Researcher: The target is the protease stability complex PrcB-like protein from Planifilum: MEDKRREPAPFQLITRDEEKKLPSPVVRWIASAKAKRGTHLFTYDDRQYLLITAGVRPNPGYRLTLSQIRSGKQGWEIVVKESGPQPGKVYPQVLFVPYLLGEVRKTVKVIEEGTGKPFGADRDPDAPLQ

The starting nanobody, numbered sequentially along its chain, is: QVQLVESGGGLVQAGGTLKLSCAASGSVSSFDLMAWYRQAPGKQRELVASIDKDGGTEYADSVKGRFTISKDNAENTLYLRMNSLKPEDTAVYYCKAELYGEYNDTLYWGQGTQVTVSS

A model of the two together, with the target as the first chain:
Amino acid sequence: MEDKRREPAPFQLITRDEEKKLPSPVVRWIASAKAKRGTHLFTYDDRQYLLITAGVRPNPGYRLTLSQIRSGKQGWEIVVKESGPQPGKVYPQVLFVPYLLGEVRKTVKVIEEGTGKPFGADRDPDAPLQ
Amino acid sequence: QVQLVESGGGLVQAGGTLKLSCAASGSVSSFDLMAWYRQAPGKQRELVASIDKDGGTEYADSVKGRFTISKDNAENTLYLRMNSLKPEDTAVYYCKAELYGEYNDTLYWGQGTQVTVSS
Repeated sequence: MEDKRREPAPFQLITRDEEKKLPSPVVRWIASAKAKRGTHLFTYDDRQYLLITAGVRPNPGYRLTLSQIRSGKQGWEIVVKESGPQPGKVYPQVLFVPYLLGEVRKTVKVIEEGTGKPFGADRDPDAPLQ
Repeated sequence: QVQLVESGGGLVQAGGTLKLSCAASGSVSSFDLMAWYRQAPGKQRELVASIDKDGGTEYADSVKGRFTISKDNAENTLYLRMNSLKPEDTAVYYCKAELYGEYNDTLYWGQGTQVTVSS
């Protein structure tokens, strides 16, 4: 039971508007880590932040979505799904960085939907040069 | 389509001054963040300075007090004034611009301009 009364949620998404108000060291960390596909943790002022990033993609047809937060055998899992460009659809040729940012209050693992593998474990063959 | 074009690089003696420009053209009238990065041979590209939509700035420790980032919103042009240049400032300098979405960023890079500082 994740949301028992008076227990903190294991993972809470931070919106773009909230991200703008984070302390400067956290904002700098996000900027430095966002292009590096995978998951990143940063602790500042007794709060822990989790950045889940697809890394740099060659067009805006890529999405990263939060599918589920669930309790597993080894603790909490954050399940994410990366979707790619739709076949036959034309996209602008611009660099695009899909990501999710949140605060974690418990130990979590970030899991790729469908495969069950840790997110970002595989090499990224679609990454453009930066 | 958006293009970022850097200019103002060149060869300069140590202690000298250069002013870099990055002209943004195309369909976007403003960016959420603009920045200068640099890359010396054999090194990773590193942030030099950034400026946000509200005029807030950040600088790498190695350039604080010597470099000044600014932008002209009317011309959509980013500047980097570099004073007291050192040989270790030698690098290709890149302009970067970012547009923010809710769960994504769009990134634009310029082609780079060479800065060489001789002793």

Modeller: All structures and outcomes here are computed predictions, untested by experiment.

Researcher: What does the substitution G101S do in the binder's CDR3?

Modeller: It is expected to hurt badly. The glycine's backbone hydrogen-bonds to target R16, whereas serine only grazes that residue. The loop may need a backbone shape that glycine adopts more easily.

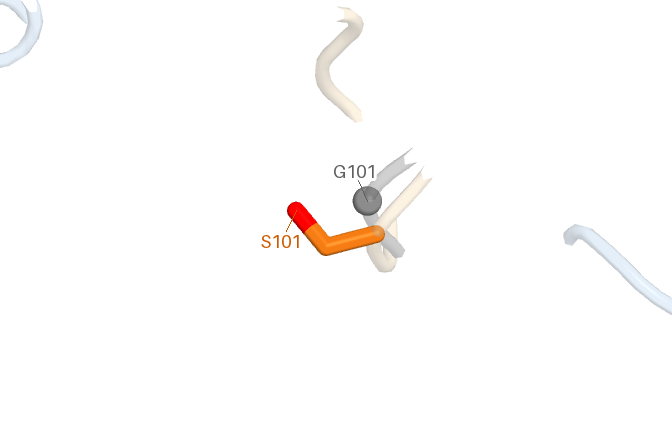
G101S, with no target residue near enough to draw; close-ups show old side chains gray, new ones orange and target residues blue. Throughout, dashed lines are the polar contacts of just the one model drawn; the text counts only contacts that most of the models share.

Researcher: And G101E+E102Q+D105I+T106M?

Modeller: This too is expected to hurt greatly. In the incumbent, G101 and E102 hydrogen-bond to target R16, D105 forms salt bridges with target R16 and K34, and T106 rests on target V94. The variant cannot be placed reliably, and no single substitution can be blamed.

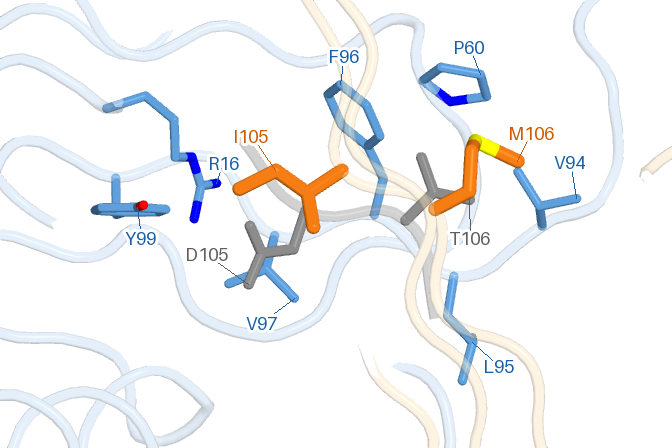
D105I+T106M overlaid on the earlier pose, near target R16, V94 and V97.

Researcher: What about V28I+G56N+E98D+D105A?

Modeller: Expect it to hurt severely. Alanine keeps the backbone bond to target V97 and the packing on target K34, but cannot form D105's salt bridges. Binder D98 now pairs with K34, yet the pose shifts and CDR3 loses its hydrogen bonds to target R16. Binder positions 28 and 56 make no lasting contact before or after.

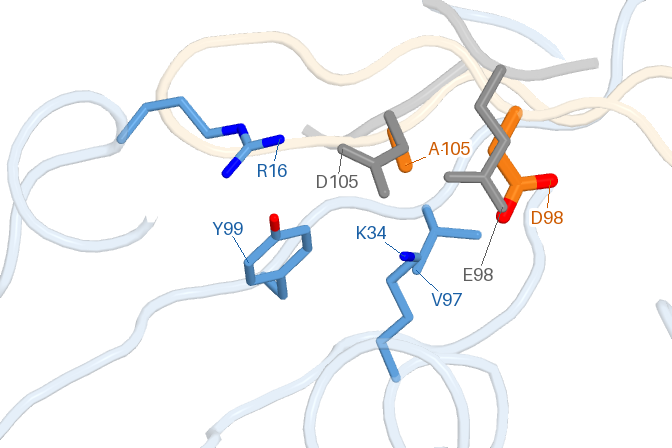
E98D+D105A with target R16, K34, V97 and Y99.

Researcher: How does Y103L+N104K fare?

Modeller: The pair is expected to hurt a great deal. Binder Y103 pairs its backbone with target Y99 and lies against target L100, while N104 contacts target F96 and R16. No dependable pose emerges for the variant; lysine near the positive R16 might contribute.

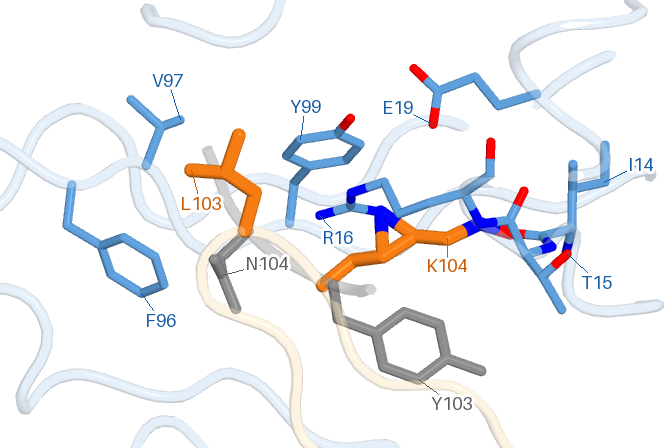
Y103L+N104K with target R16, F96 and Y99.

Researcher: And Y100D?

Modeller: That is expected to hurt. Like tyrosine, aspartate lies against target R16, and it adds salt bridges to R16 and K20. Binder D32 and E98 also gain bridges, to target K20 and K34 respectively. However, binder K53 ends up near K20, so repulsion, or the cost of stripping water from charges, may outweigh the gains.

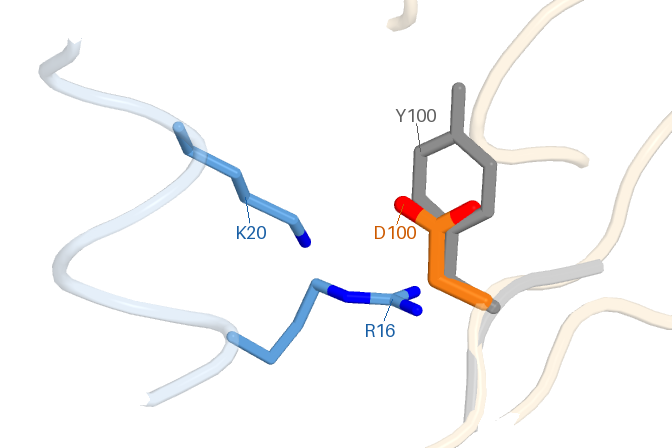
Y100D with target R16 and K20.

Researcher: What comes of E58D+Y100G+Y103G+D105S?

Modeller: It is expected to make little difference, so the starting design remains the incumbent. Binder positions 58 and 105 lose their salt bridges, and the glycines give up packing on target R16 and L100, although backbone pairing with target V97 and Y99 survives. The pose shifts, and binder D32, L33 and D52 engage target R16, A31 and S24 respectively, perhaps offsetting the losses.

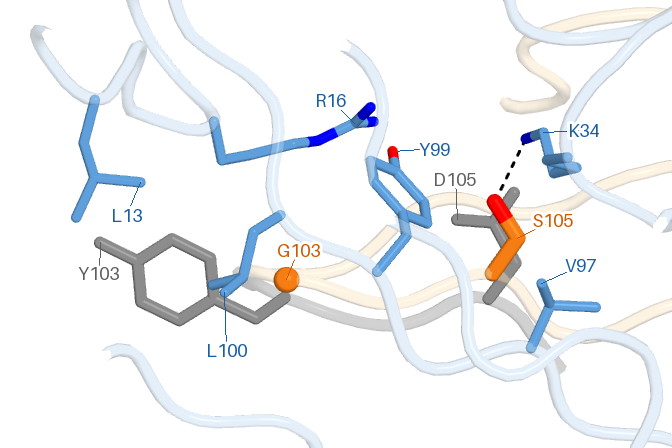
Y103G+D105S with target K34, V97, Y99 and L100.

Researcher: And K53R+G56S+E58D+D105S?

Modeller: This set is expected to help, and becomes the incumbent. Binder D58 keeps the salt bridge to target R28 and adds packing. S105 trades aspartate's salt bridges for a hydrogen bond to target K34, while binder E98 takes over as that lysine's charge partner. Binder G101 and N104 lose their backbone bonds to target R16, and R53 and S56 make no stable contact. The credit belongs to the set as a whole.

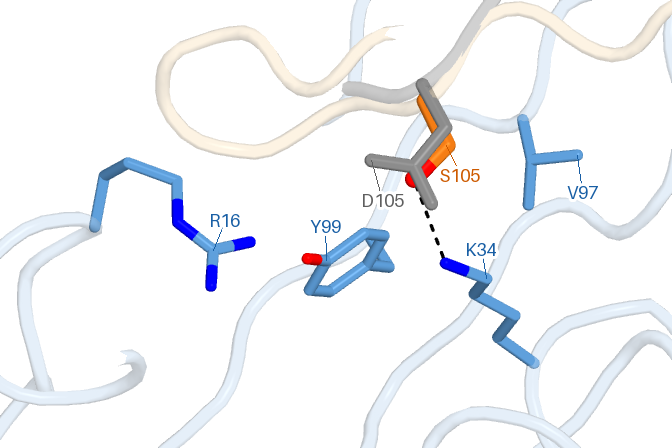
D105S with target R16, K34, V97 and Y99.

Researcher: What does D58N do from there?

Modeller: No real change is expected, so D58 stays. Asparagine loses the salt bridge but still rests on target R28, suggesting that the charge is dispensable here.

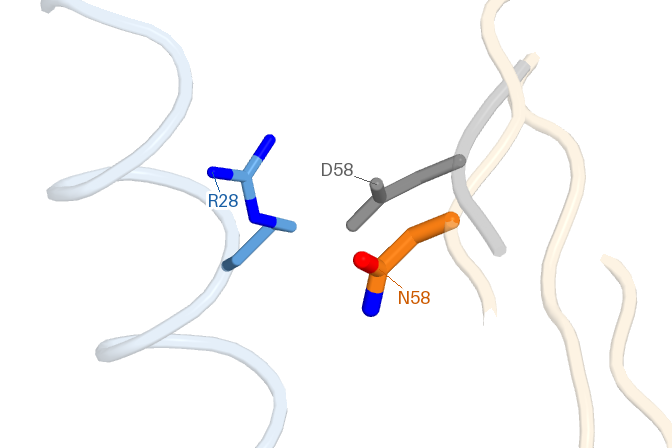
D58N with target R28.

Researcher: And Y100G alone?

Modeller: It is expected to help, and is carried forward. Glycine hardly reaches target R16, where the tyrosine rested, and binder D32 now forms a salt bridge with that arginine. Binder L33 meets target A31 and D52 hydrogen-bonds to target S24, although the D58 salt bridge and Y108's contact with target V94 go. Removing the ring may let CDR1 and CDR2 settle against the target's helical surface.

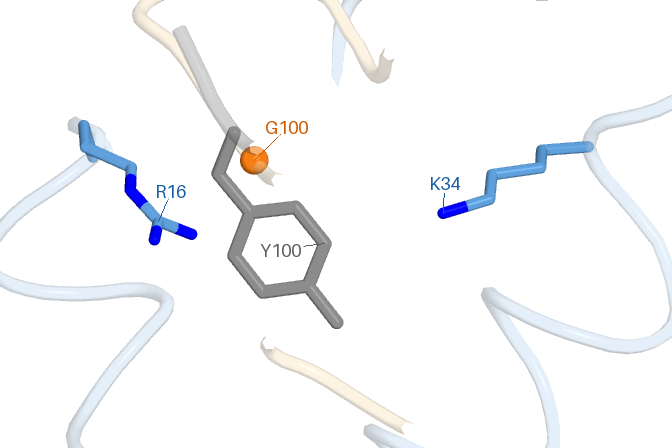
Y100G with target R16 and K34.

Researcher: How about D32E+S56D+G101R+N104Q?

Modeller: Together they are expected to hurt badly. Binder E32 retains the bridge to target R16, Q104 still lies on target F96, and position 56 moves its hydrogen bond from target R28 to S24. R101 only brushes target R16 and Y99. These modest changes do not explain the drop, though losing glycine may strain the loop.

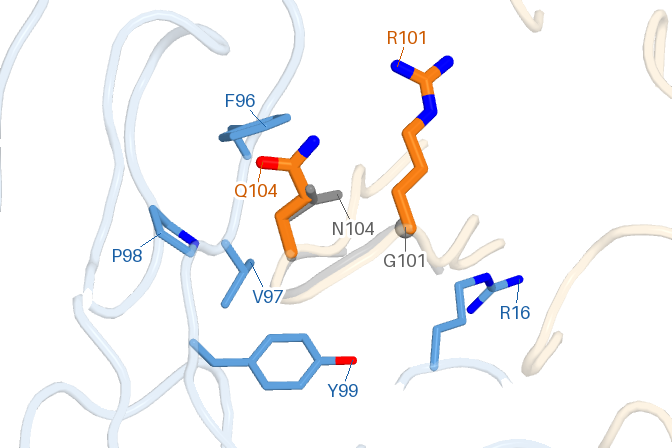
G101R+N104Q with target R16, F96 and Y99.

Researcher: And D52E+R53I+N104R+L107I?

Modeller: Expect these to hurt heavily. In the incumbent, D52 bonds to target S24, R53 sits near target R16, N104 covers target F96, and L107 contacts target L95 and V97. The variant's placement is too uncertain to say which change matters.

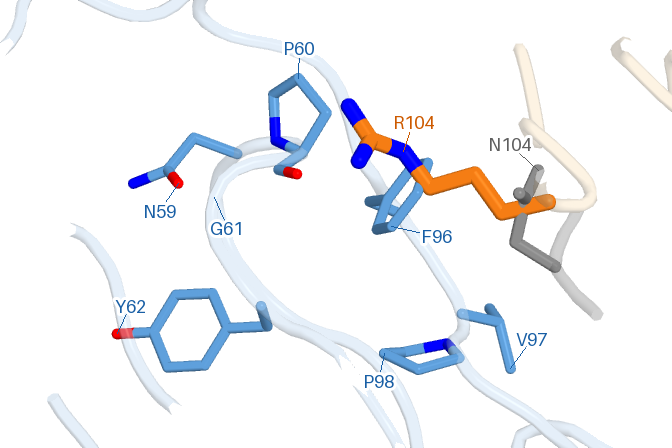
N104R overlaid on the earlier pose, near target P60, Y62 and F96.

Researcher: What about G101P?

Modeller: Proline is expected to hurt severely, leaving no trustworthy pose. Binder G101 now scarcely contacts target R16, so the likely cause is loop shape: proline restricts the backbone and removes its amide hydrogen.

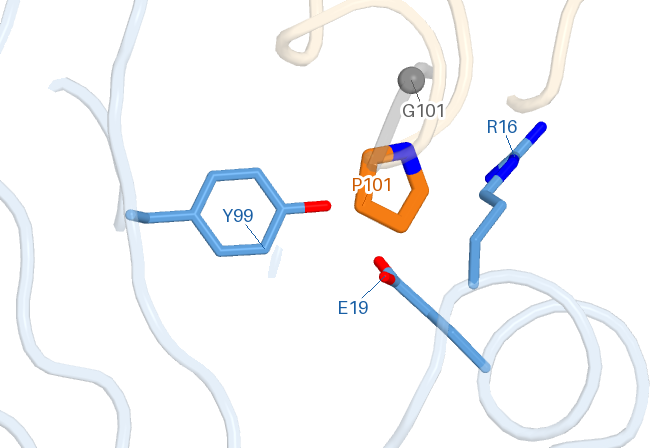
G101P overlaid on the earlier pose, near target R16, E19 and Y99.

Researcher: And L33W+L107Q?

Modeller: This is expected to hurt. Tryptophan still meets target A31, and glutamine keeps leucine's contacts with target L95 and V97. But binder S105 stops packing against target K34, and binder R53 approaches the like-charged target K20. Either the added bulk or a polar group on a hydrophobic patch could be responsible.

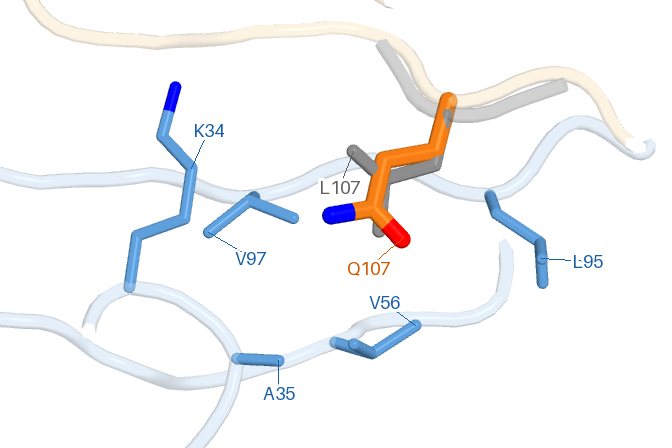
L107Q with target K34, V56, L95 and V97.

Researcher: What does L33V do?

Modeller: It is also expected to hurt. Leucine sits against A31 in the target's helix, while valine is almost out of reach, so side-chain length probably matters.

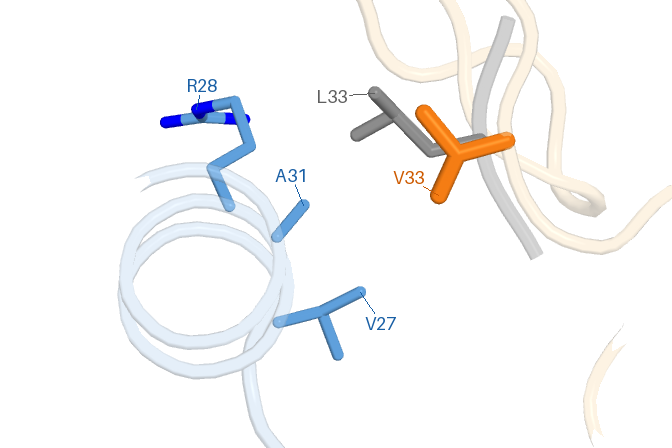
L33V with target V27, R28 and A31.

Researcher: And R53G+G101N+Y103W+L107T?

Modeller: The combination is expected to hurt greatly. It removes a positive charge near target R16, but also replaces binder G101 and the side chains resting on target L100 and V97. With no reliable pose, the glycine is a suspect only because of earlier trials.

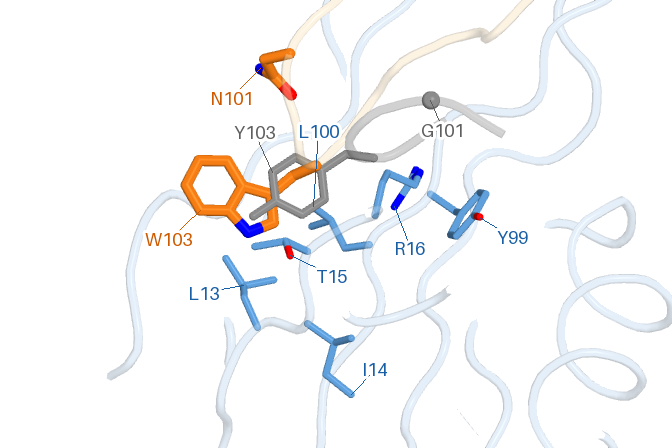
G101N+Y103W with target R16, Y99 and L100.

Researcher: How does R53Y+G100D+Y103E+N104W fare?

Modeller: It is expected to hurt badly, and its contacts cannot be assigned. Binder positions 53 and 100 previously lay near target R16. Putting a charge where Y103 met target L100, or a large ring where N104 met target F96, might disrupt the fit.

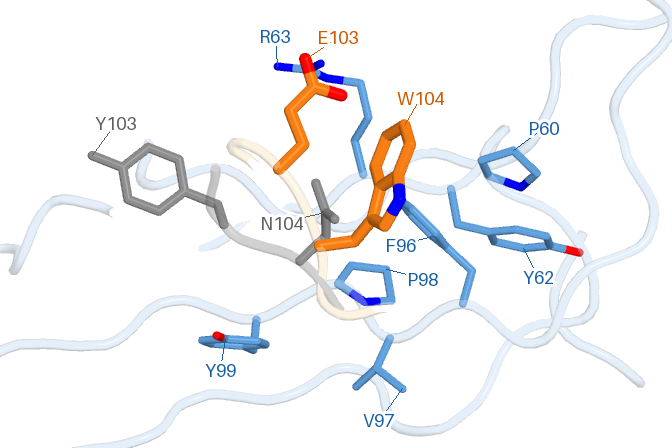
Y103E+N104W overlaid on the earlier pose, near target Y62, F96 and Y99.

Researcher: And L107Y?

Modeller: The expected effect is neutral, so leucine stays. Tyrosine preserves the backbone bond to target L95 and the packing on V97, and its ring also lies against target K34, V56 and L95. The site appears to have room, but filling it brings no predicted gain.

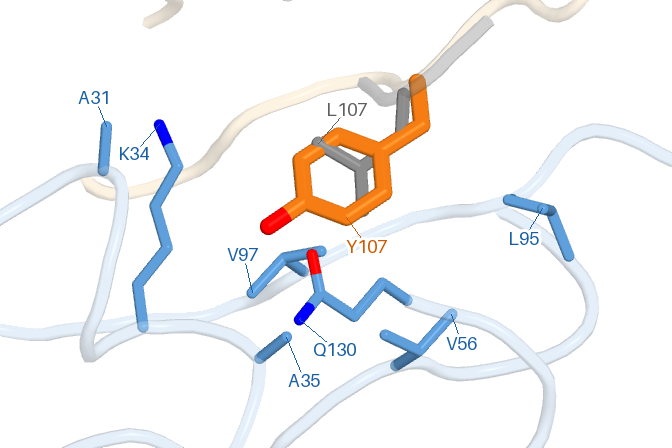
L107Y with target K34, V56, L95 and V97.

Researcher: What about D52T+E98D?

Modeller: These are expected to help, giving a new incumbent. Threonine keeps the hydrogen bond to target S24 and adds packing there, plausibly through its methyl group. The shorter D98 maintains the salt bridge to target K34. Binder L33 gains contact with target R28, while E102 loses its hydrogen bond to target R16. Neither substitution is tested alone.

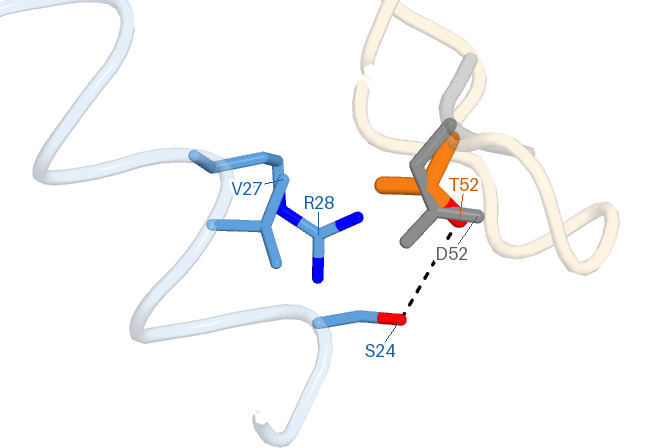
D52T with target S24, V27 and R28.

Researcher: Which design is best overall?

Modeller: The one carrying D52T+K53R+G56S+E58D+E98D+Y100G+D105S. It is predicted to be far better than the start, with a confidently modelled interface: QVQLVESGGGLVQAGGTLKLSCAASGSVSSFDLMAWYRQAPGKQRELVASITRDGSTDYADSVKGRFTISKDNAENTLYLRMNSLKPEDTAVYYCKADLGGEYNSTLYWGQGTQVTVSS

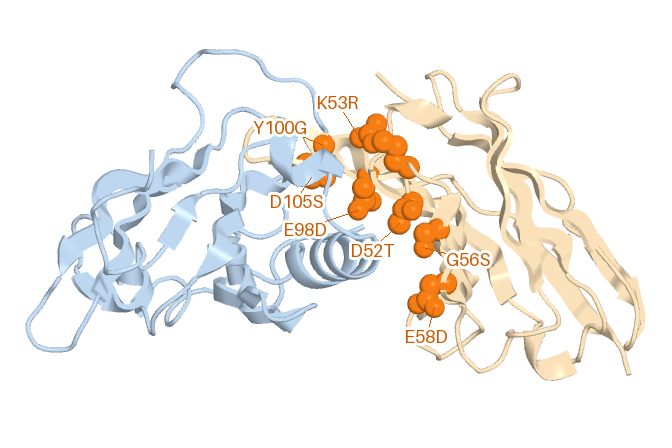
The final complex, with the target pale blue, the binder pale orange and side chains that differ from the start as orange spheres.

Researcher: What does this target want from a binder?

Modeller: The predictions favor a CDR3 that runs along the target's strand, with the backbones of binder 103, 105 and 107 bonded to target Y99, V97 and L95 respectively. Binder N104 and T106 cover target F96 and V94. Serine suits 105, alongside an acid at 98 to meet target K34, and 107 accepts leucine or tyrosine.

Against the helices, they favor glycine at binder 100 with an acid at 32 for target R16, leucine at 33 for target A31 and R28, and small polar residues at 52, 56 and 58 for target S24 and R28.

They argue against shortening binder L33, adding salt bridges for their own sake and, above all, replacing G101, since every variant lacking it fares far worse.